Shaping a minibinder against an Hpt domain

The surface our binder covers is a stretch of helices and adjoining loops on an Hpt domain-containing protein from Nitratireductor. It is rich in leucine and other nonpolar residues, with polar and acidic side chains among them. Our minibinder has 75 residues and lays its second helix along this surface. All the structures and binding effects we will discuss are computed estimates, and none has been tested by experiment.

Here is the target: MSETIERRLFDLIQLERQTLGDKMLEREVLQLFLQQISDIQTGIAAADDRVRREMAHALAGSARALGAHALADAAARIETGRQEAADLEALIEAARQTRHLVEMRAASS

And here is the starting binder: SRAYRELLRLFSRISSEIKERGDPAGLARFIILARLFIGGYKIVRIRRRGGSDATEELAKAFIEELKRFLERLKA

The two are predicted to dock like this:
């Protein structure tokens, strides 16, 4: 996977800036983020249109702050778009890929 | 809900205290941690339509953490 694609999935430079290099803080925010991703993965497909937009809005904010740009963009499409099946599939796939990278980062701390 | 409004009020109070102390690093640490917690709380609350005991317990637990943190800032 290219550096650009990996940075779009999980921008470690932004993560480090947001957590000020504080490994304990990083671990705490990554655990909270993993819980959010899990809640989205288990709940967003069954939710109605309004609930999906609100869930996506919350996830997008967290993802953008931590440097998970691809996930943030996928969530923003659900929040503001027509919520086509392809948009939901893209969000679920971005969540899977992002979760993997976040778990690897949390394990290396 | 009442717990959610108290959560937001405490967030505002703590942010103000840190800013008044001139601790921008501490403010940044608090903001990112609180953003992640509040985001997760919203997702759970929205799924449960705001009335579940689990949502209230989560809010109360975070409120207690924020109160302890605020007391440490004032010490």
């Amino acid at each position: 996977m290219s550096e650009t694609i990996e940075r779009r999935l999980f921008d470690l430079i932004q993560l480090e800036r947001q957590t000020l290099g504080d490994k304990m803080l990083e671990r705490e925010v990554l655990q909270l983020f993993l819980q959010q991703i899990s809640d989205i993965q288990t709940g967003i497909a069954a939710a109605d249109d309004r609930v999906r937009r609100e869930m996506a809005h919350a996830l997008a904010g967290s993802a953008r702050a931590l440097g998970a740009h691809a996930l943030a963009d996928a969530a923003a499409r659900i929040e503001t778009g027509r919520q086509e099946a392809a948009d939901l599939e893209a969000l679920i796939e971005a969540a899977r890929q992002t979760r993997h990278l976040v778990e690897m980062r949390a394990a290396s701390s | 809900s009442r717990a959610y409004r108290e959560l937001l009020r405490l967030f505002s109070r703590i942010s103000s205290e840190i800013k008044e102390r001139g601790d921008p690093a501490g403010l940044a640490r608090f903001i990112i941690l609180a953003r992640l917690f509040i985001g997760g709380y919203k997702i759970v609350r929205i799924r449960r339509r705001g009335g579940s005991d689990a949502t209230e317990e989560l809010a109360k637990a975070f409120i207690e953490e924020l109160k302890r943190f605020l007391e440490r800032l004032k010490a």

Each trial makes one or more substitutions in the binder and compares the result with the working design, the best one so far. The substitutions lie in the second helix unless I say otherwise.

We begin with F37Y, which is predicted to impair binding. The binder's F37 rests against target L32, and with tyrosine there the model cannot place the binder reliably. A hydroxyl may be unwelcome beside that nonpolar contact. We keep phenylalanine.

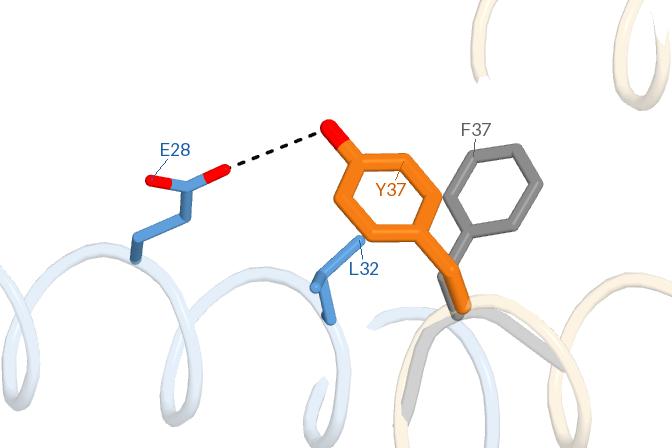
F37Y beside target E28 and L32, with the old side chain in gray, the new one in orange and target residues in blue. Each close-up shows one of several predicted models, with close polar atoms joined by dashes; the description keeps to bonds found in a majority of the models.

Next comes G40A, and the calculation strongly disfavors it. The binder's glycine just grazes target Q36, and the alanine variant has no dependable binding position. Perhaps the helices come too close here to admit even a methyl group.

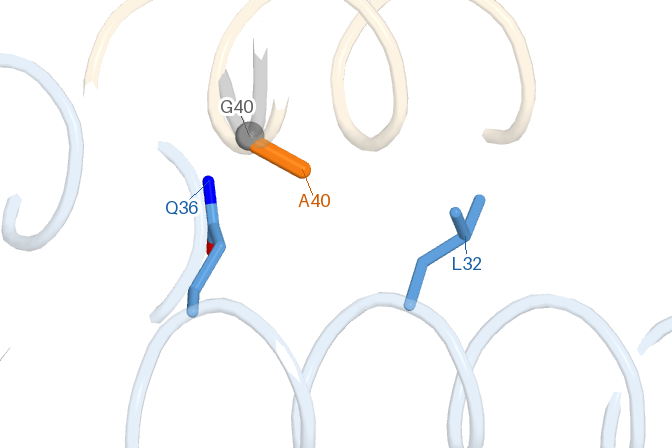
G40A with target L32 and Q36.

With V44A, predicted binding is essentially unchanged. Valine and alanine both merely brush target D39, so there seems to be little to lose. The working design retains valine.

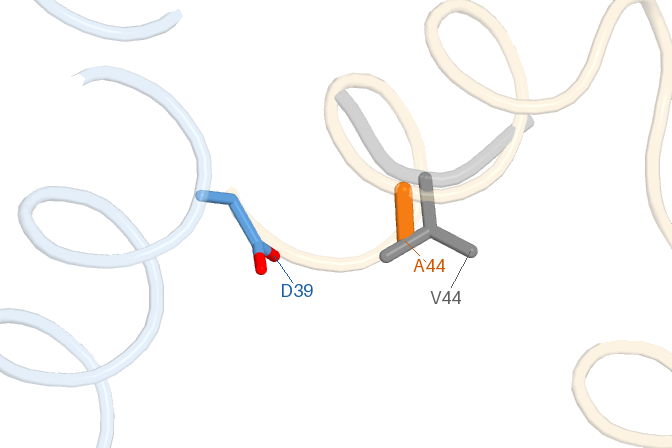
V44A near target D39.

A25L is expected to give a weaker binder. The original alanine lightly touches L20 in a target loop. Leucine might seem a natural partner for it, yet the modeled arrangement becomes uncertain, leaving no contacts to explain why.

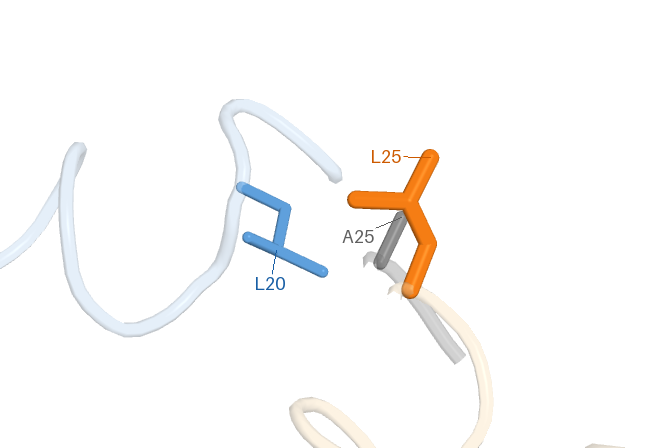
A25L next to target L20.

K42R leaves the score about where it was. Lysine skims target A58, and arginine skims target H57. The positive charge is conserved and neither side chain engages much, so lysine stays.

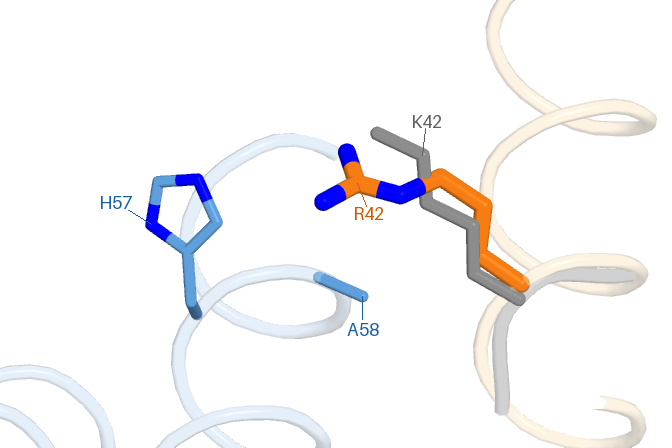
K42R with target H57 and A58.

Now take L33R, L36M and R48H together, a combination the calculation favors. At binder position 33, a loosely engaged leucine becomes an arginine that lies against target L25 and forms a salt bridge with target E28. The binder's M36 keeps the leucine's contacts with target L32, F33 and L66 and the backbone hydrogen bond to target Q36, while also reaching target V29 and S62. Its flexible, unbranched chain may follow this surface better. Binder position 48 has no lasting contact either way. We cannot apportion the credit, and all three enter the working design.

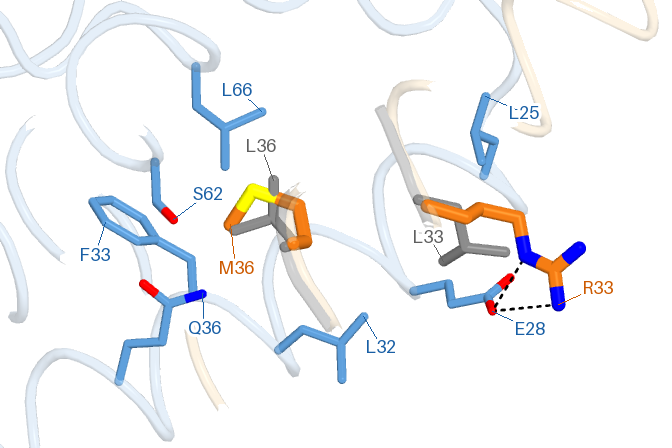
L36M and L33R among target L25, E28, L32, F33, Q36, S62 and L66.

The pair K42R and I43V is far inferior by the score. The binder's I43 had nestled among target Q36, I40, A58 and L59, and now no trustworthy complex emerges. Since K42R alone was neutral earlier, suspicion falls on valine, which may be too short to fill that space.

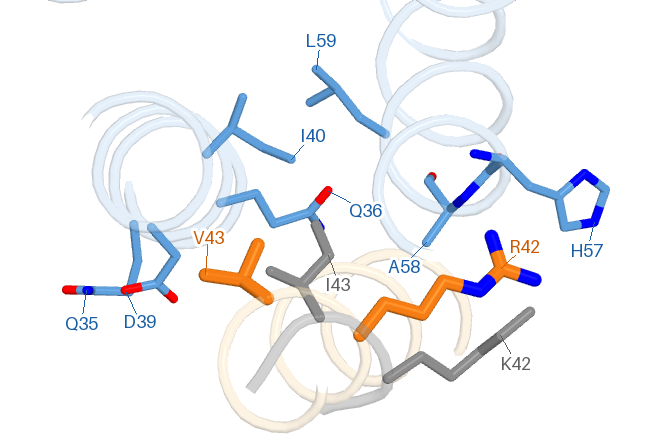
I43V and K42R laid onto the earlier design's pose, with target Q35, Q36, D39, I40, H57, A58 and L59.

A28Q is predicted to improve binding. Alanine hardly reached target L20. Glutamine lies against it and hydrogen-bonds to both the side chain and the backbone of target Q18. Its length and terminal amide seem well matched to neighboring nonpolar and polar partners, and we carry it forward.

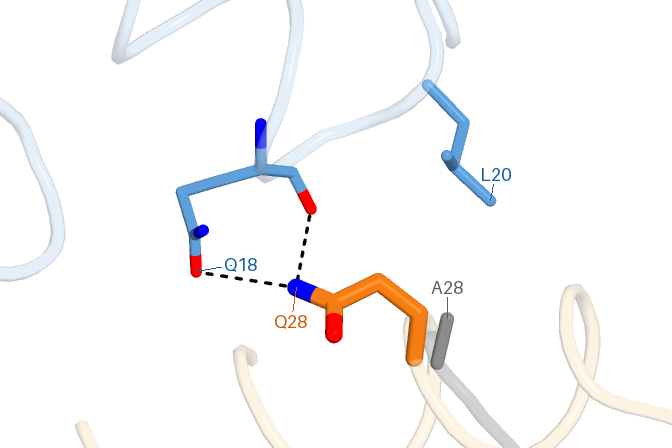
A28Q with target Q18 and L20.

R33L restores the starting leucine, and we expect a weaker binder. Leucine touches target L25 but cannot form the salt bridge to target E28, and the binder's E65 now sits near that like charge. The binder's Q28 also trades its hydrogen bonds to target Q18 for one to the backbone of target R17. This single reversal supports the value of arginine, which we keep.

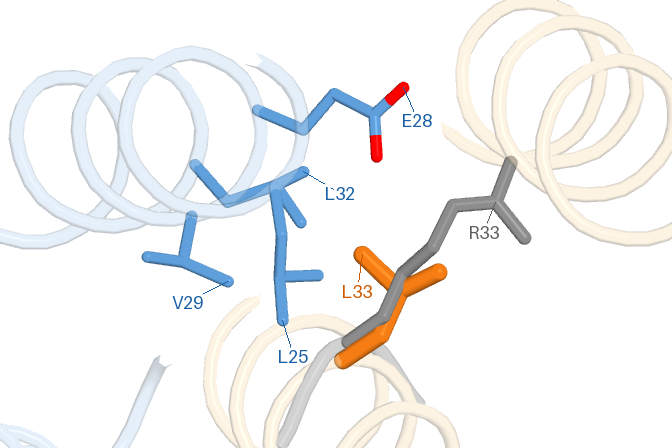
R33L with target L25, E28, V29 and L32.

I43Y is heavily disfavored by the calculation. Tyrosine meets target D39 and M55 in place of isoleucine's partners, target Q36, I40, A58 and L59. Elsewhere, binder F37 loses target L32, and binder R47 loses target G43. The ring is probably too large for the recess. Together with the valine variant, this suggests a narrow size preference.

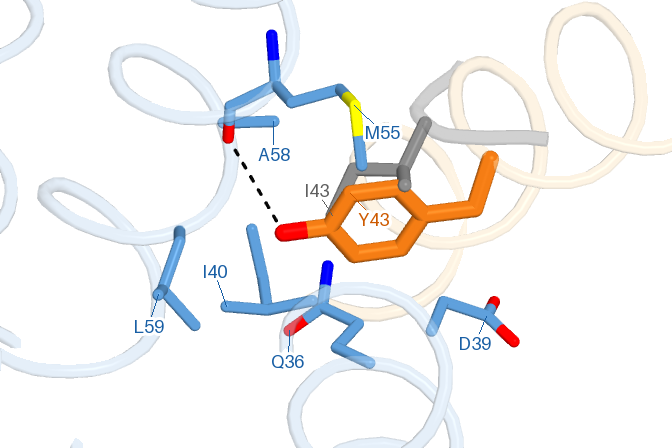
I43Y with target Q36, D39, I40, M55, A58 and L59.

Combining R29H, I32W and M36H gives what is expected to be a much weaker binder. The binder's R29 had formed a salt bridge with target D22, its I32 had fitted against target L25, V29 and L66, and its M36 had covered the adjacent nonpolar patch. The variant finds no reliable placement. Lost charge, added bulk and buried polarity are all plausible causes, and we cannot separate them.

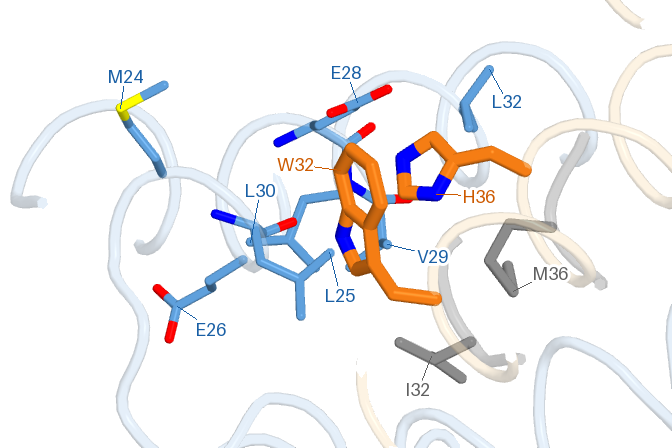
M36H and I32W laid onto the earlier design's pose, with target M24, L25, E26, E28, V29, L30 and L32.

M36W, on its own, is predicted to impair binding severely. Tryptophan keeps all of methionine's partners, and new contacts appear, including a salt bridge from binder R49 to target D48. But the binder's Q28 loses its hydrogen bonds to target Q18, and its R29 leaves target L20. The large ring may shift the helix, at the expense of the end beside that loop.

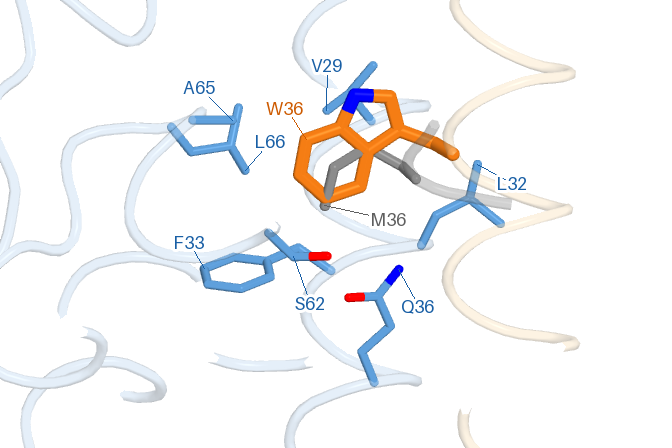
M36W among target V29, L32, F33, Q36, S62, A65 and L66.

By the score, R47H is inferior. Histidine preserves the contacts with target G43 and M55 but drops arginine's hydrogen bond to target T42. Being shorter and mostly uncharged, it likely lacks the reach and polar chemistry that this site rewards.

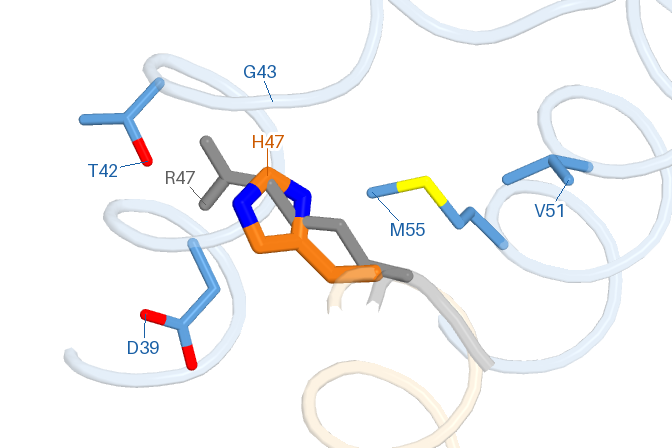
R47H with target D39, T42, G43, V51 and M55.

We turn to A25L, R33W and R49Q, which the calculation disfavors as a set. The new leucine does settle against target L20, but tryptophan gives up the salt bridge to target E28 and makes only glancing contacts. Binder position 49, in a loop, stays unengaged. The binder's Q28 loses its bonds to target Q18, and its I32 loses target V29. Both A25L and removal of R33 were unfavorable earlier, so either could contribute.

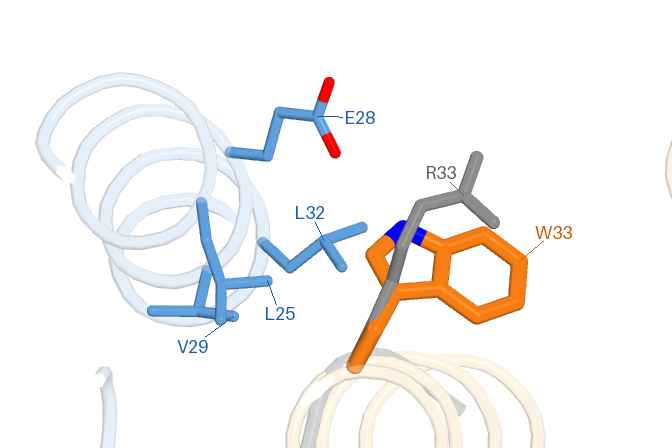
R33W with target L25, E28, V29 and L32.

Q28G, I32V and R49K together are far inferior by the score. Glycine has no side chain to hydrogen-bond with target Q18, and it is a poor helix former. Valine keeps target V29 and picks up Q18, but loses target L25 and L66. The lysine in the binder's loop finds no steady partner. The two shortened residues are the likely cause, though neither is isolated.

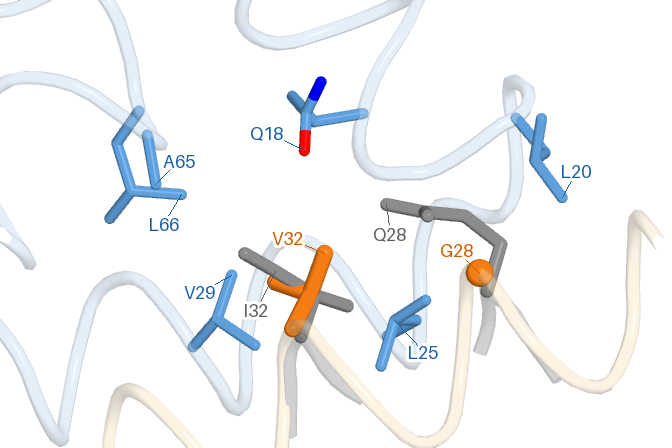
I32V and Q28G with target Q18, L20, L25, V29, A65 and L66.

For A25L, M36P and R47K, the expectation is a much weaker binder. The whole binder sits differently, with its new leucine against target A58, and neither proline nor lysine maintains a contact. Proline within a helix interrupts backbone hydrogen bonding, and here it also removes methionine's broad nonpolar contact. That makes it a natural suspect among the three.

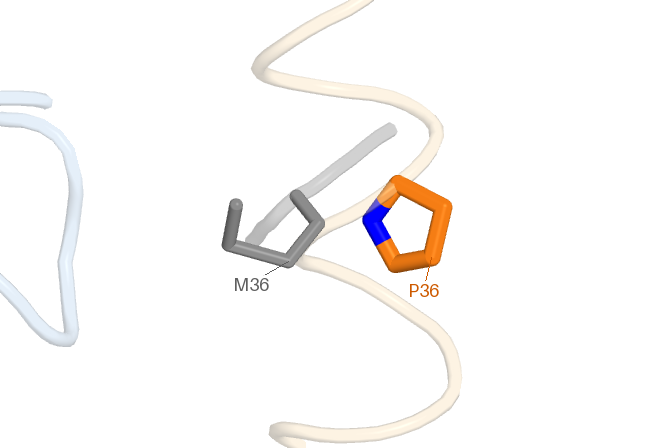
M36P with the old binder laid onto the new pose, where no target residue is close enough to be drawn.

A25D with D53P is superior by the score. The aspartate at binder position 25 rests against target L20 more fully than alanine did, while position 53, in a binder loop, has no steady target contact before or after. The contacts explain little here. Aspartate can stabilize the start of a helix and proline can stiffen a loop, so the gain might come from the binder's own structure. Neither is tested alone, and both join the working design.

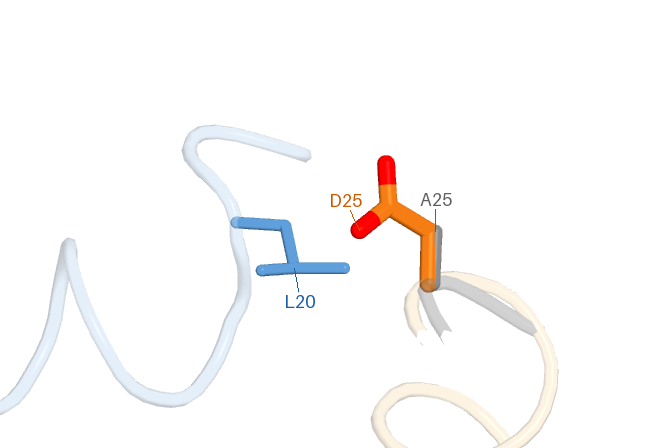
A25D beside target L20.

K42L plus R47A is predicted to impair binding substantially. Binder position 42 remains marginal, just brushing target A58. In the working design, R47 forms a salt bridge with target D39 and a hydrogen bond to target T42, and lies along target G43 and M55. Alanine retains only M55. Given the earlier histidine result, losing arginine is the likelier cause.

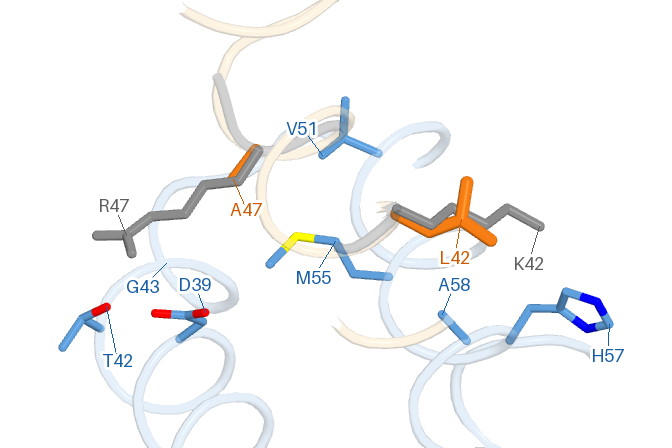
R47A and K42L with target D39, T42, G43, V51, M55, H57 and A58.

F37Y paired with G39D is disfavored by the calculation. Tyrosine preserves the contact with target L32. Where glycine made only faint contacts, the new aspartate lies against target A58 and hydrogen-bonds to the side chain and backbone of target S62. The cost of burying a charge may offset those bonds, but F37Y was already unfavorable alone, so the aspartate's own effect stays unresolved. We adopt neither.

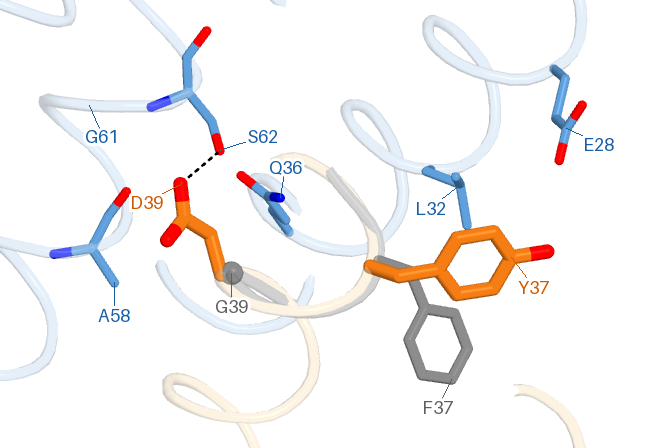
G39D and F37Y with target E28, L32, Q36, A58, G61 and S62.

The best design overall therefore carries A25D, A28Q, L33R, L36M, R48H and D53P. It is expected to be a much stronger binder than the start, and its interface is modeled with confidence.

Here is its sequence: SRAYRELLRLFSRISSEIKERGDPDGLQRFIIRARMFIGGYKIVRIRHRGGSPATEELAKAFIEELKRFLERLKA

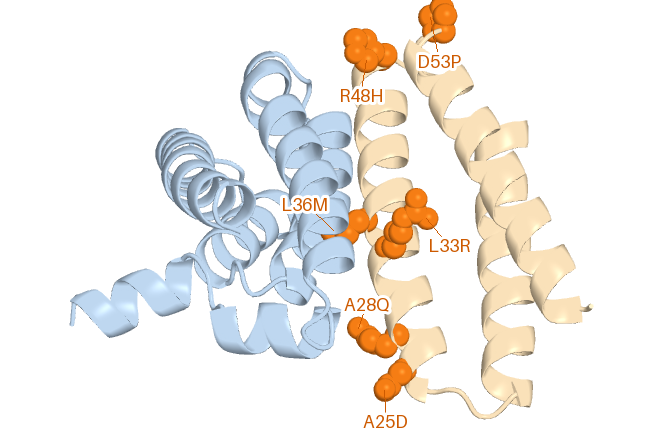
The whole final complex, with the target in pale blue, the binder in pale orange and side chains that differ from the start as orange spheres.

So what does this target want? The predictions favor a helix with closely fitted nonpolar side chains along its middle. On the binder, that means I32 against target L25, V29 and L66; M36 across target V29, L32, S62 and L66; F37 on target L32; and I43 against target Q36, A58 and L59. Binder I46 adds contact with target V51, E54 and M55, though it is never varied.

Around that core, the predictions favor long polar side chains with specific partners: binder Q28 for target Q18, binder R33 for target E28, and binder R47 for target D39 and T42. Binder R29 pairs with target D22, although its contribution is not isolated. Aspartate at binder position 25 and proline at 53 are favored as a pair, while positions 42 and 44 tolerate the modest single substitutions tried.

The calculations argue for keeping glycine at binder position 40, and for avoiding leucine at 25, tryptophan at 36, tyrosine at 37 or 43, and the loss of arginine at 33 or 47. With less certainty, they warn against shortening the isoleucines at 32 and 43 or putting proline at 36. An added contact is predicted to help only if the rest of the helix still fits.